# CutA nanobody variants: binder change log

Target, divalent-cation tolerance protein CutA (Candidatus Saccharibacteria bacterium): MRKLCYLTLTCDDSEKEVIANALLEKHLIVCAKFLPVNAMYWWQGSIANENEVMLFMESADDLFEEIERELKKIHSYDTFVLTQIAINNINEDARKWMEGELKTGEQ

Starting nanobody: QVQLVESGGGLVQAGGSLRLSCAASGFDISKAVMAWYRQAPGKEREWVAAITVKGGKTKYADSVKGRFTISRDNAKNTVYLQMNSLKPEDTAVYYCYVIWTGEYWGQGTQVTVSA

A model of the two together, with the target as the first chain:
């Protein structure tokens, strides 16, 4: 049984749709939800405060490295944070849908 | 309708230079990721360079860093690839590639680098 996950990624609002399209077109994610966020974080010795968009995405564990490689080509941040959150349980119809849309992890 | 038209390919001796152009229509290139890929005979298409939406940051494959420069002219809706210090292994069909509302490919332009 394929291990399904959520992925989170933050980006500038101007990039959210291009990033989502890149991953959707390659079937690396099933869905991207955009959540406007205000972020505070340490940067170069100070606390920065920025508005960003969090992409909340549905995928599988075995696609993580390929997703990271694709993002490195297109994401404007010097360092971006891609986080994988395990899905312990999901309703059967949603599992079938996600497994049907996602790129296979094998040849 | 998205259209991408590459030009500027040709035959060049090793150590030479070429400048590729990709004239885009049907969308504003400043809102998309613009990129170049290449495909050598018998090989898979490989990523070469990209320019991001935010900040216009340029990204390069290790094999071309320091020799190739991607740039864009938003007023002409055109993306360029300046290729310097060309090597025979740079011989390939070069494709313009766009990520916007989907993935879009040009028809390609041949670059041949003779020894």
């Amino acid at each position: 049984m394929r291990k399904l996950c959520y992925l989170t990624l933050t980006c500038d609002d101007s990039e959210k749709e291009v990033i989502a399209n890149a991953l959707l077109e390659k079937h690396l994610i099933v869905c991207a939800k955009f959540l406007p966020v205000n972020a505070m974080y340490w940067w170069q010795g100070s606390i920065a405060n920025e508005n960003e968009v969090m992409l909340f995405m549905e995928s599988a564990d075995d696609l993580f490295e390929e997703i990271e490689r694709e993002l490195k080509k297109i994401h404007s941040y010097d360092t971006f944070v891609l986080t994988q959150i395990a899905i312990n349980n999901i309703n059967e119809d949603a599992r079938k849908w996600m497994e049907g849309e996602l790129k296979t992890g094998e040849q | 309708q998205v259209q991408l038209v590459e030009s500027g390919g040709g035959l060049v001796q090793a150590g030479g230079s070429l400048r590729l152009s990709c004239a885009a229509s049907g969308f504003d290139i400043s809102k998309a990721v613009m990129a170049w890929y290449r495909q050598a005979p018998g090989k898979e298409r490989e990523w070469v360079a990209a320019i991001t939406v935010k900040g216009g940051k340029t990204k390069y494959a290790d094999s071309v860093k320091g020799r190739f420069t991607i740039s864009r002219d938003n007023a002409k809706n055109t993306v360029y690839l300046q290729m310097n210090s060309l090597k025979p292994e740079d011989t390939a069909v070069y494709y313009c590639y766009v990520i916007w509302t989907g993935e879009y490919w040009g028809q390609g332009t041949q670059v041949t680098v003779s020894a």

Every structure and outcome below is computed by a structure prediction model, and no binding has been measured. Residues are numbered sequentially along each chain.

## 1. K59R

K59 sits in CDR2 of the binder, where its side chain hydrogen-bonds to the backbone of target K72 and H75. The change keeps the positive charge but brings a larger head group.

Binding verdict for K59R in the binder: predicted to improve. The variant becomes the working design. R59 now packs on K73, hydrogen-bonds to the backbone of H75, S76 and Y77, and forms a salt bridge with D78, which binder K57 gives up. Arginine can make more hydrogen bonds at once than lysine, which probably helps here.

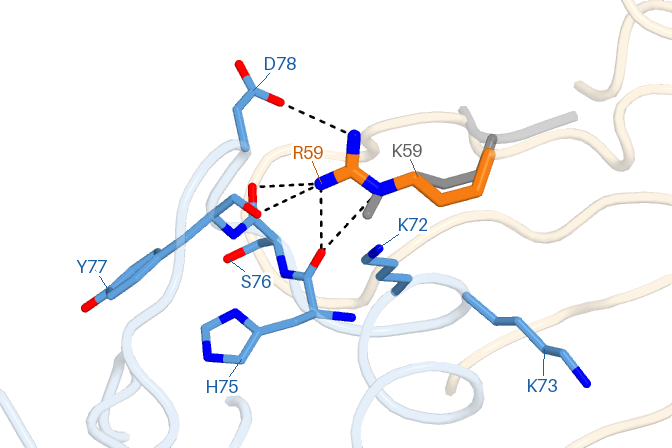
Close-up of K59R with target K72, K73, H75, S76, Y77 and D78; old side chain gray, new one orange, target residues blue. Each close-up shows one of several predicted models, with close polar atoms joined by dashes; the text follows the consensus of the predictions, so the two can differ.

## 2. T52N, K54R, R59K, E103V

Three changes fall in CDR2. T52 packs on target I74 and S76, K54 packs on D12, E15 and S76 with a salt bridge to D12, and R59 has the contacts just described. In CDR3, E103 lies against E25, a residue of the same charge.

Swapped into the working design, the four changes are predicted to impair binding badly, so it stays as it was. The model finds no reliable placement for the variant. Losing R59 probably costs something, given the first variant, but the contacts don't explain so large a drop.

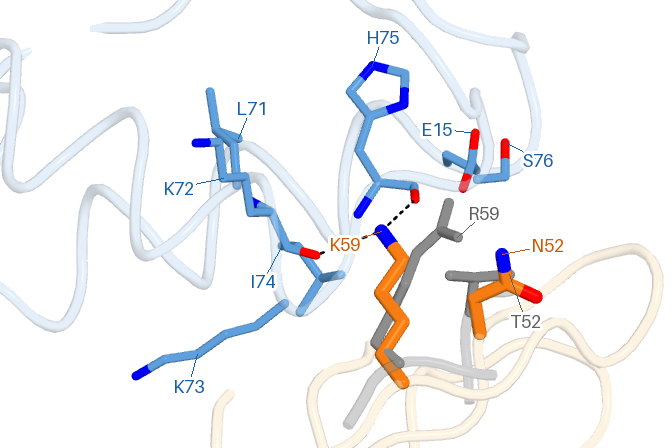
Close-up of R59K and T52N with target E15, L71, K72, K73, I74, H75 and S76.

## 3. V53T, K54R, R59K, E103V

This set leaves T52 alone and changes its CDR2 neighbor V53, which packs on target S14, E15 and V18. K54, R59 and E103 start from the same contacts as before.

Carrying these changes, the binder is predicted to be far weaker than the working design, which is kept. Again the modelled complex is too uncertain to read contacts from. Threonine is more polar than valine and may suit V18 less well, though the other three changes could matter as much.

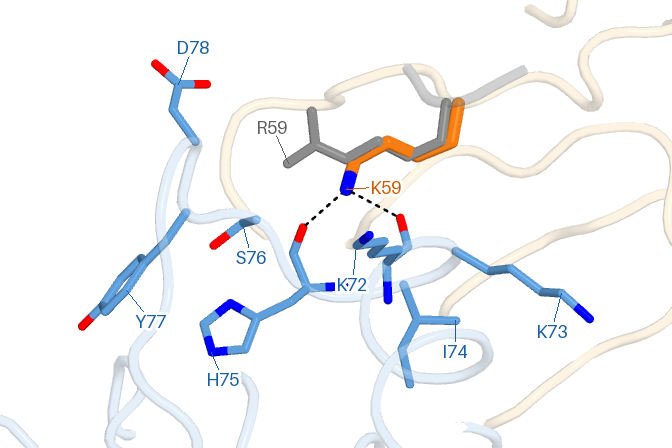
Close-up of R59K with target K72, K73, I74, H75, S76, Y77 and D78.

## 4. K54Y, G56D, E103L

K54 still has its salt bridge to target D12 and its packing on D12, E15 and S76. G56, also in CDR2, has no steady target contact. E103 in CDR3 still sits beside like-charged E25.

Here K54Y, G56D and E103L are examined together, and predicted binding is enhanced by them. This variant is the new working design. Y54 keeps its packing on D12 and S76 but loses the salt bridge, while D56 still touches nothing steadily. L103 packs on E25 and K26, and binder I99 gains packing on I74; K57 loses its hydrogen bond to the S76 backbone. Removing the negative charge beside E25 is a plausible source of the gain, but the three changes are not separated.

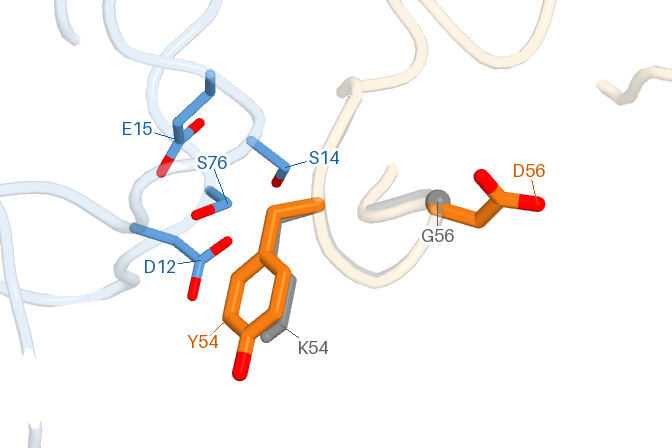
Close-up of K54Y and G56D with target D12, S14, E15 and S76.

## 5. A32R, V33I, T101E

A32 and V33 are CDR1 neighbors: A32 grazes target V18, while V33 packs on V18 and I74. T101, in CDR3, makes light contact with N21 and E25.

After A32R, V33I and T101E, the binder likely binds much more loosely, and the working design stands. No dependable pose emerges. E101 would bring a negative charge near E25, which may contribute, but the larger side chains in CDR1 are equally open to suspicion.

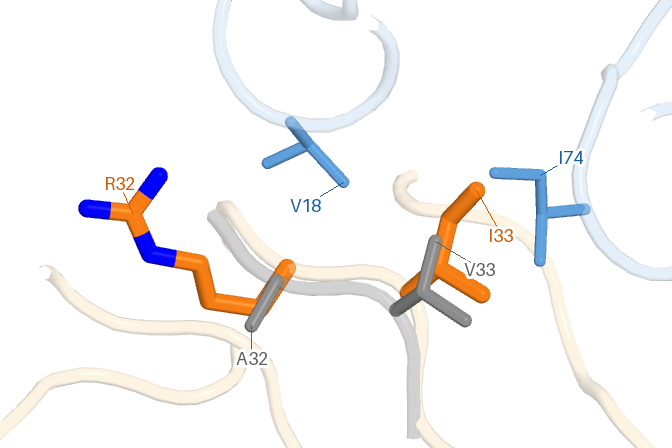
Close-up of V33I and A32R, laid onto the earlier design's pose, with target V18 and I74.

## 6. T52L, V53A, Y97W, G102Y

In CDR2, T52 packs on target I74 and S76, and V53 on S14, E15 and V18. In CDR3, Y97 lightly touches K26, and G102 does the same with N21 and E25.

Binding verdict for the four changes in the binder: predicted to worsen sharply. The working design is unchanged. The model cannot place this variant with confidence. A53 offers less nonpolar surface than valine, and Y102 puts a bulky ring where glycine has no side chain; either might hurt, and nothing here tells them apart.

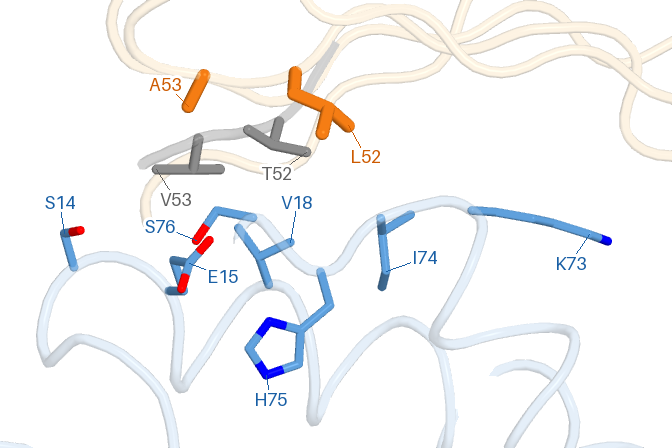
Close-up of T52L and V53A with target S14, E15, V18, K73, I74, H75 and S76.

## 7. T101N

This is a single change in CDR3. T101 makes only light contact with target N21 and E25, and asparagine is another small, uncharged, polar residue.

Swapped into the working design, T101N is predicted to leave binding about the same, and T101 is kept for now. N101 touches N21 and E25 as lightly as threonine did. Similar size and polarity probably account for the small effect.

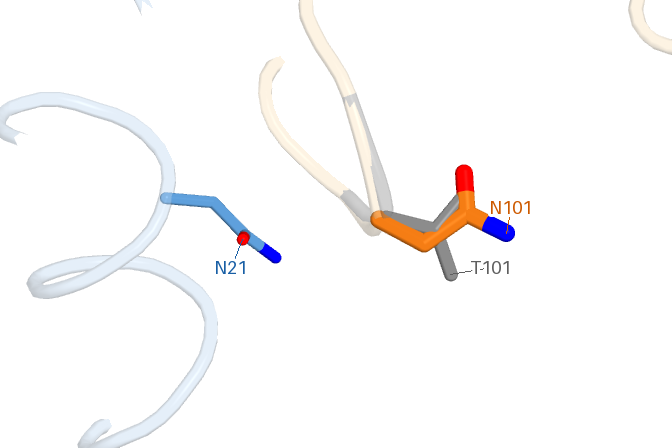
Close-up of T101N with target N21.

## 8. D28T, Y54H, G55N, T101N

D28 in CDR1 and G55 in CDR2 have no steady target contact. Y54 packs on target D12 and S76. T101N returns, this time in company.

Carrying these changes, the binder is predicted to improve on the working design and replaces it. H54 keeps the packing on D12 and S76 and adds a hydrogen bond to D12. T28 and N55 still make no steady contact, and N101 behaves as before. The new hydrogen bond is a likely contributor. T101N did nothing noticeable alone, but the shares of the other changes remain unknown.

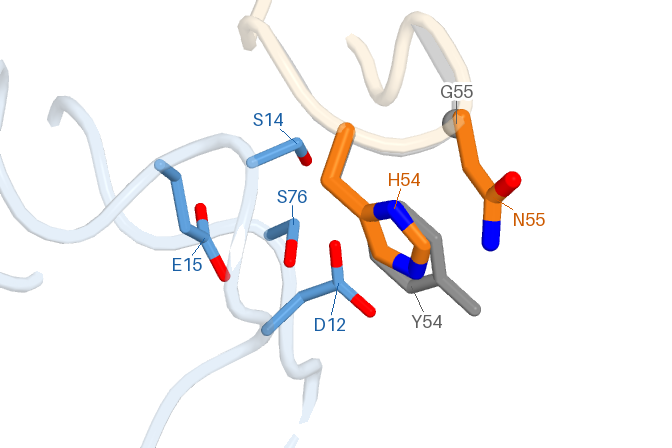
Close-up of Y54H and G55N with target D12, S14, E15 and S76.

## 9. V33I, T52H, R59Y, W100Y

V33 packs on target V18 and I74, T52 on I74 and S76. R59 holds its salt bridge to D78, its packing on K73 and its hydrogen bonds to the backbone of H75, S76 and Y77. W100, in CDR3, hydrogen-bonds to N21 through its own backbone.

Here the four changes are examined together, and predicted binding is strongly diminished. The working design stays. The variant has no trustworthy pose. Tyrosine at 59 cannot supply the positive charge that pairs with D78, one probable cause among several.

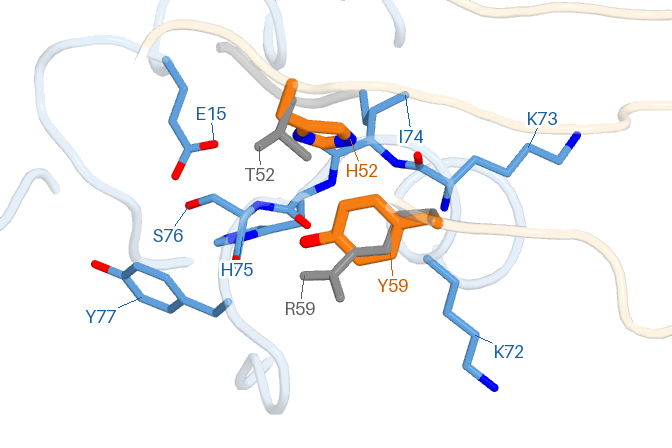
Close-up of R59Y and T52H, laid onto the earlier design's pose, with target E15, K72, K73, I74, H75, S76 and Y77.

## 10. Y97W

Y97 sits in CDR3 and touches target K26 only lightly. The change swaps one aromatic side chain for a larger one.

After Y97W, the binder likely binds far more loosely, so Y97 is kept. W97 packs on I74 instead, and binder I99 trades its own packing on I74 for N21. The larger ring may be displacing I99 from a nonpolar partner.

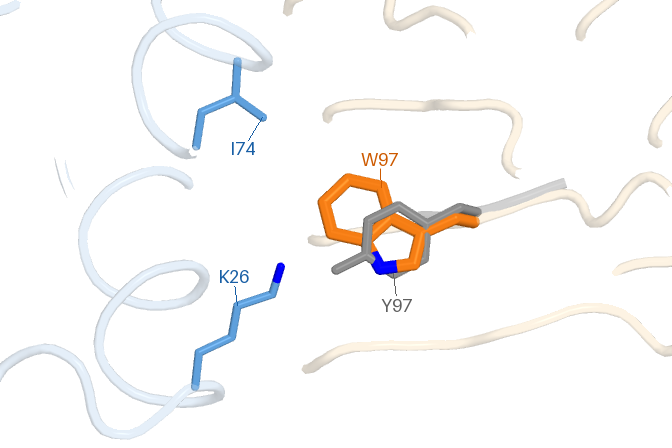
Close-up of Y97W with target K26 and I74.

## 11. G102V

G102, in CDR3, lightly touches target E25. Valine adds a branched, nonpolar side chain.

Binding verdict for G102V in the binder: predicted to be much worse, and the working design remains. V102 has no steady target contact, while binder I99 loses its packing on I74 and L103 its packing on K26. The added bulk probably disturbs its neighbors in the loop.

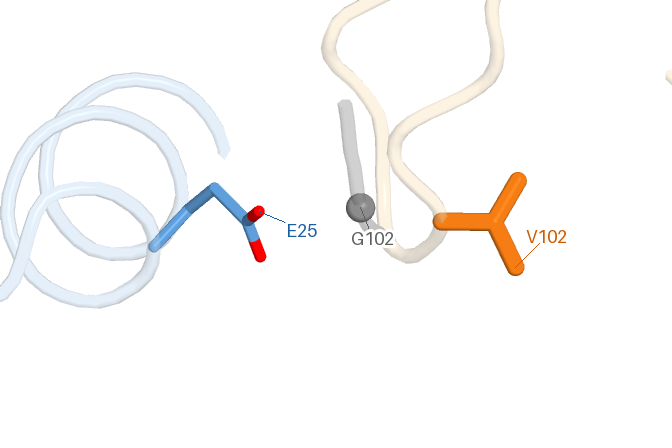
Close-up of G102V with target E25.

## 12. K31Y, V53T, R59K

K31 in CDR1 grazes target V18. V53 packs on S14 and V18, and R59 keeps its full set of contacts from K73 to D78.

Swapped into the working design, the three changes are predicted to impair binding severely, and none is kept. This time the contacts can be read. Y31 still grazes V18, T53 only brushes S14 and V18, and K59 packs on K73 and hydrogen-bonds to the backbone of K72 and H75, without the salt bridge to D78. Weaker packing at 53 and the lost salt bridge both fit the drop.

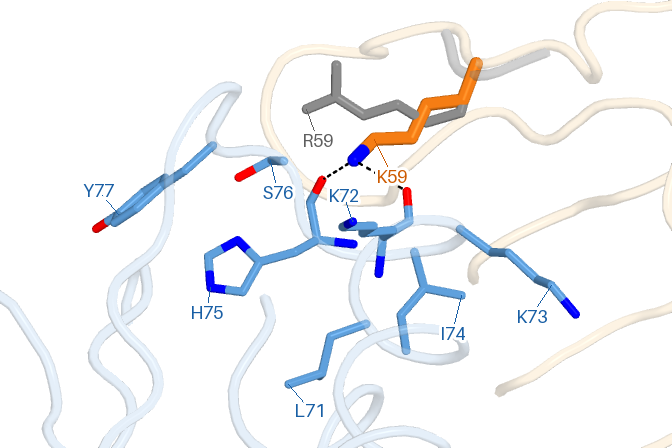
Close-up of R59K with target L71, K72, K73, I74, H75, S76 and Y77.

## 13. H54K, R59G, N101Y

H54 packs on target D12 and S76 and hydrogen-bonds to D12. R59 has its usual contacts, and N101 lightly touches N21 and E25.

Carrying H54K, R59G and N101Y, the binder is predicted to be far weaker than the working design, which stands. The model gives no settled pose. Glycine has no side chain to replace any of R59's contacts, a likely part of the loss.

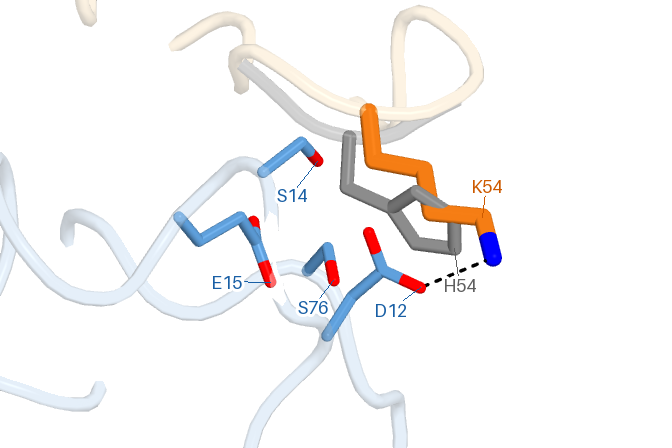
Close-up of H54K with target D12, S14, E15 and S76.

## 14. A32V, V33T, T52S, K57R

A32 grazes target V18, V33 packs on V18 and I74, T52 packs on I74 and S76, and K57, in CDR2, packs on S76.

Here the four changes are examined together, and predicted binding is greatly diminished. The working design is retained. No pose is reliable enough to interpret. T33 would set a more polar side chain against V18 and I74, which may matter, but the set cannot be untangled.

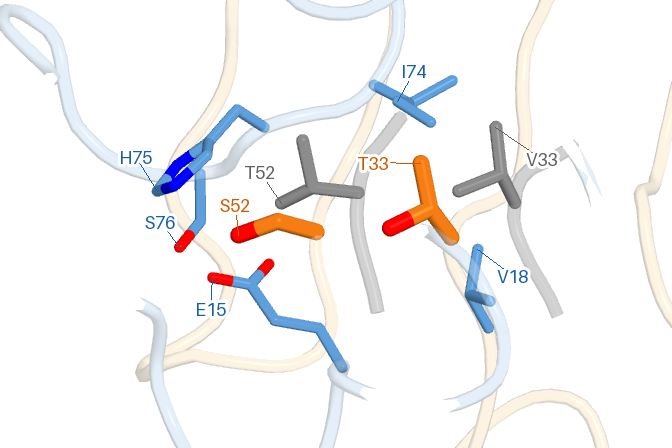
Close-up of V33T and T52S with target E15, V18, I74, H75 and S76.

## 15. A32K, H54K, R59E

A32 grazes target V18, H54 contacts D12 and S76, and R59 bridges to D78. The last change reverses the charge at 59.

After these changes, the binder likely binds much more loosely, and the working design is kept. The modelled complex is again unreliable. E59 would probably repel D78, where arginine attracts it, though the other changes may add to the harm.

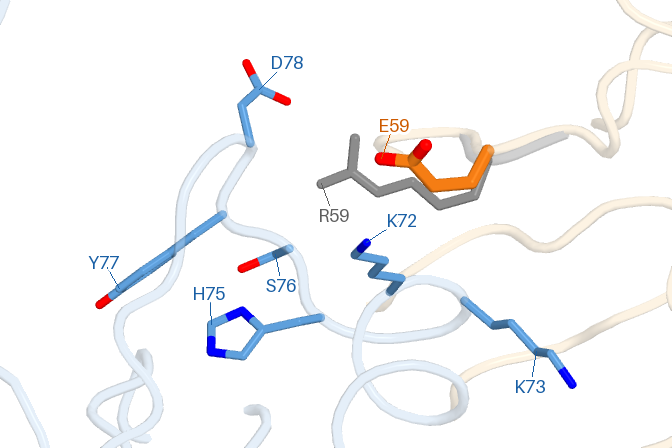
Close-up of R59E, laid onto the earlier design's pose, with target K72, K73, H75, S76, Y77 and D78.

## 16. R59Y

R59 is changed alone here. It packs on target K73, hydrogen-bonds to the backbone of H75, S76 and Y77, and pairs with D78.

Binding verdict for R59Y in the binder: predicted to worsen greatly, so R59 stays. The model settles on no clear pose. Tyrosine is large but uncharged, so the loss of the D78 salt bridge is the likeliest reason.

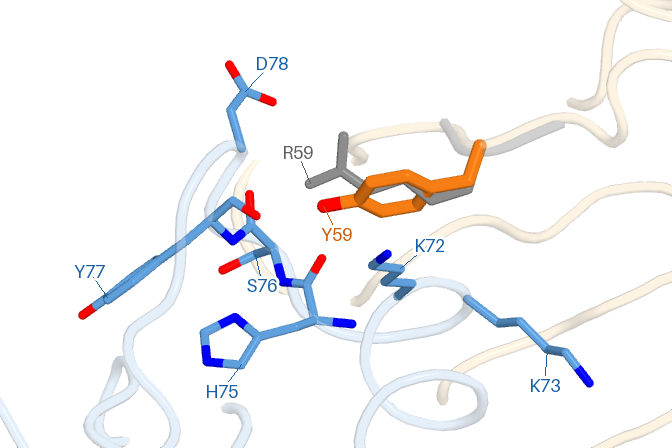
Close-up of R59Y, laid onto the earlier design's pose, with target K72, K73, H75, S76, Y77 and D78.

## 17. V53T, Y97D, N101T

V53 packs on target S14 and V18, Y97 lightly touches K26, and N101 does the same with N21 and E25.

Swapped into the working design, the three changes are predicted to impair binding heavily, and it carries on unchanged. There is no confident placement to examine. D97 would bring a negative charge near positive K26, so simple charge pairing doesn't explain the loss; the more polar T53 or the missing aromatic ring might.

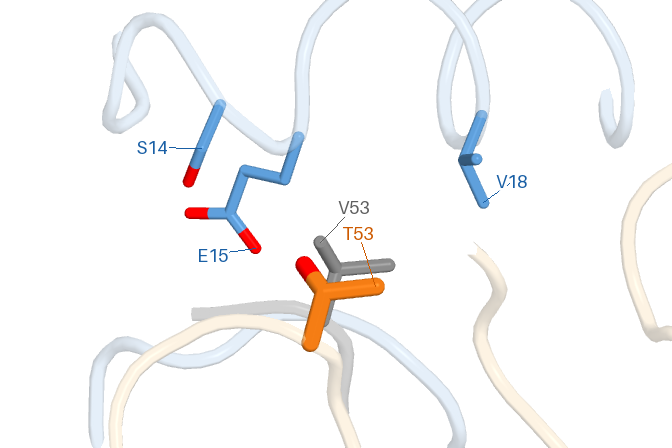
Close-up of V53T, laid onto the earlier design's pose, with target S14, E15 and V18.

## 18. V33A

V33, in CDR1, packs on target V18 and I74. Alanine is also nonpolar, but smaller.

Carrying V33A, the binder is predicted to be far weaker than the working design, and V33 is kept. A33 only grazes V18 and I74, and binder K57 loses its packing on S76. The smaller side chain probably leaves the nonpolar contact underfilled.

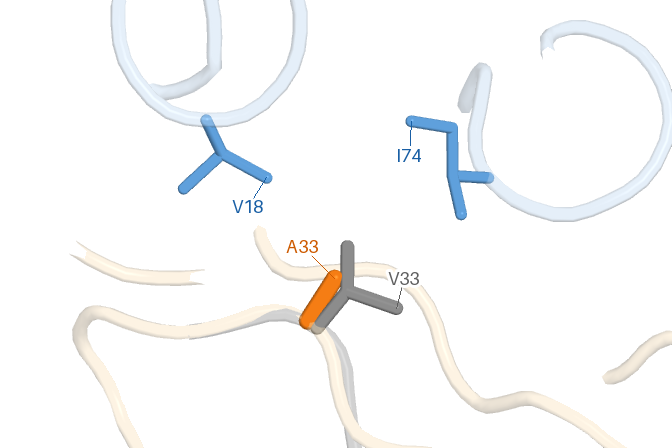
Close-up of V33A with target V18 and I74.

## What this target wants from a binder

The overall best is the variant from section 8, predicted to be far better than the starting nanobody. It carries D28T, K54H, G55N, G56D, K59R, T101N and E103L.

Final nanobody: QVQLVESGGGLVQAGGSLRLSCAASGFTISKAVMAWYRQAPGKEREWVAAITVHNDKTRYADSVKGRFTISRDNAKNTVYLQMNSLKPEDTAVYYCYVIWNGLYWGQGTQVTVSA

The predictions favor arginine at 59, within reach of the K73 to D78 stretch. Lysine does less well, tyrosine fails alone, and glycine and glutamate fail in company. They also favor valine at 33, against V18 and I74: alanine is too small, while isoleucine and threonine appear only in failed groups. Valine at 53 and threonine at 52 look worth keeping, though their replacements were never tested alone.

At 54, near D12 and S76, histidine is the best choice so far, but it arrived with other changes. Leucine at 103 avoids a negative charge beside E25, with the same caveat. Y97 and G102 are best left alone, since Y97W and G102V each fail singly. Position 101 accepts threonine or asparagine. I99 packs on V18, A22 and I74 but was never varied, so its ideal side chain remains open.

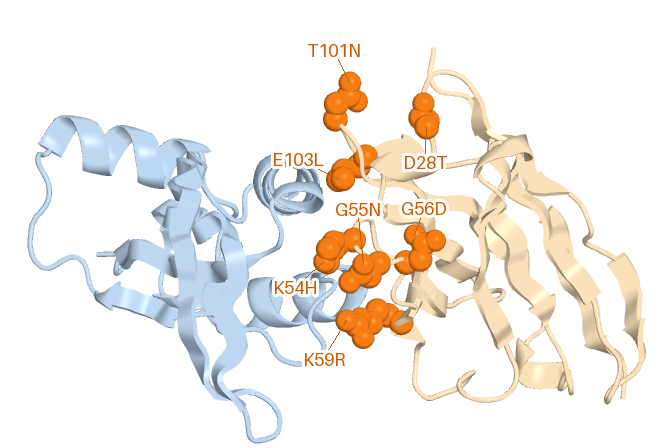
The whole final complex, target pale blue and binder pale orange, with side chains that differ from the start as orange spheres.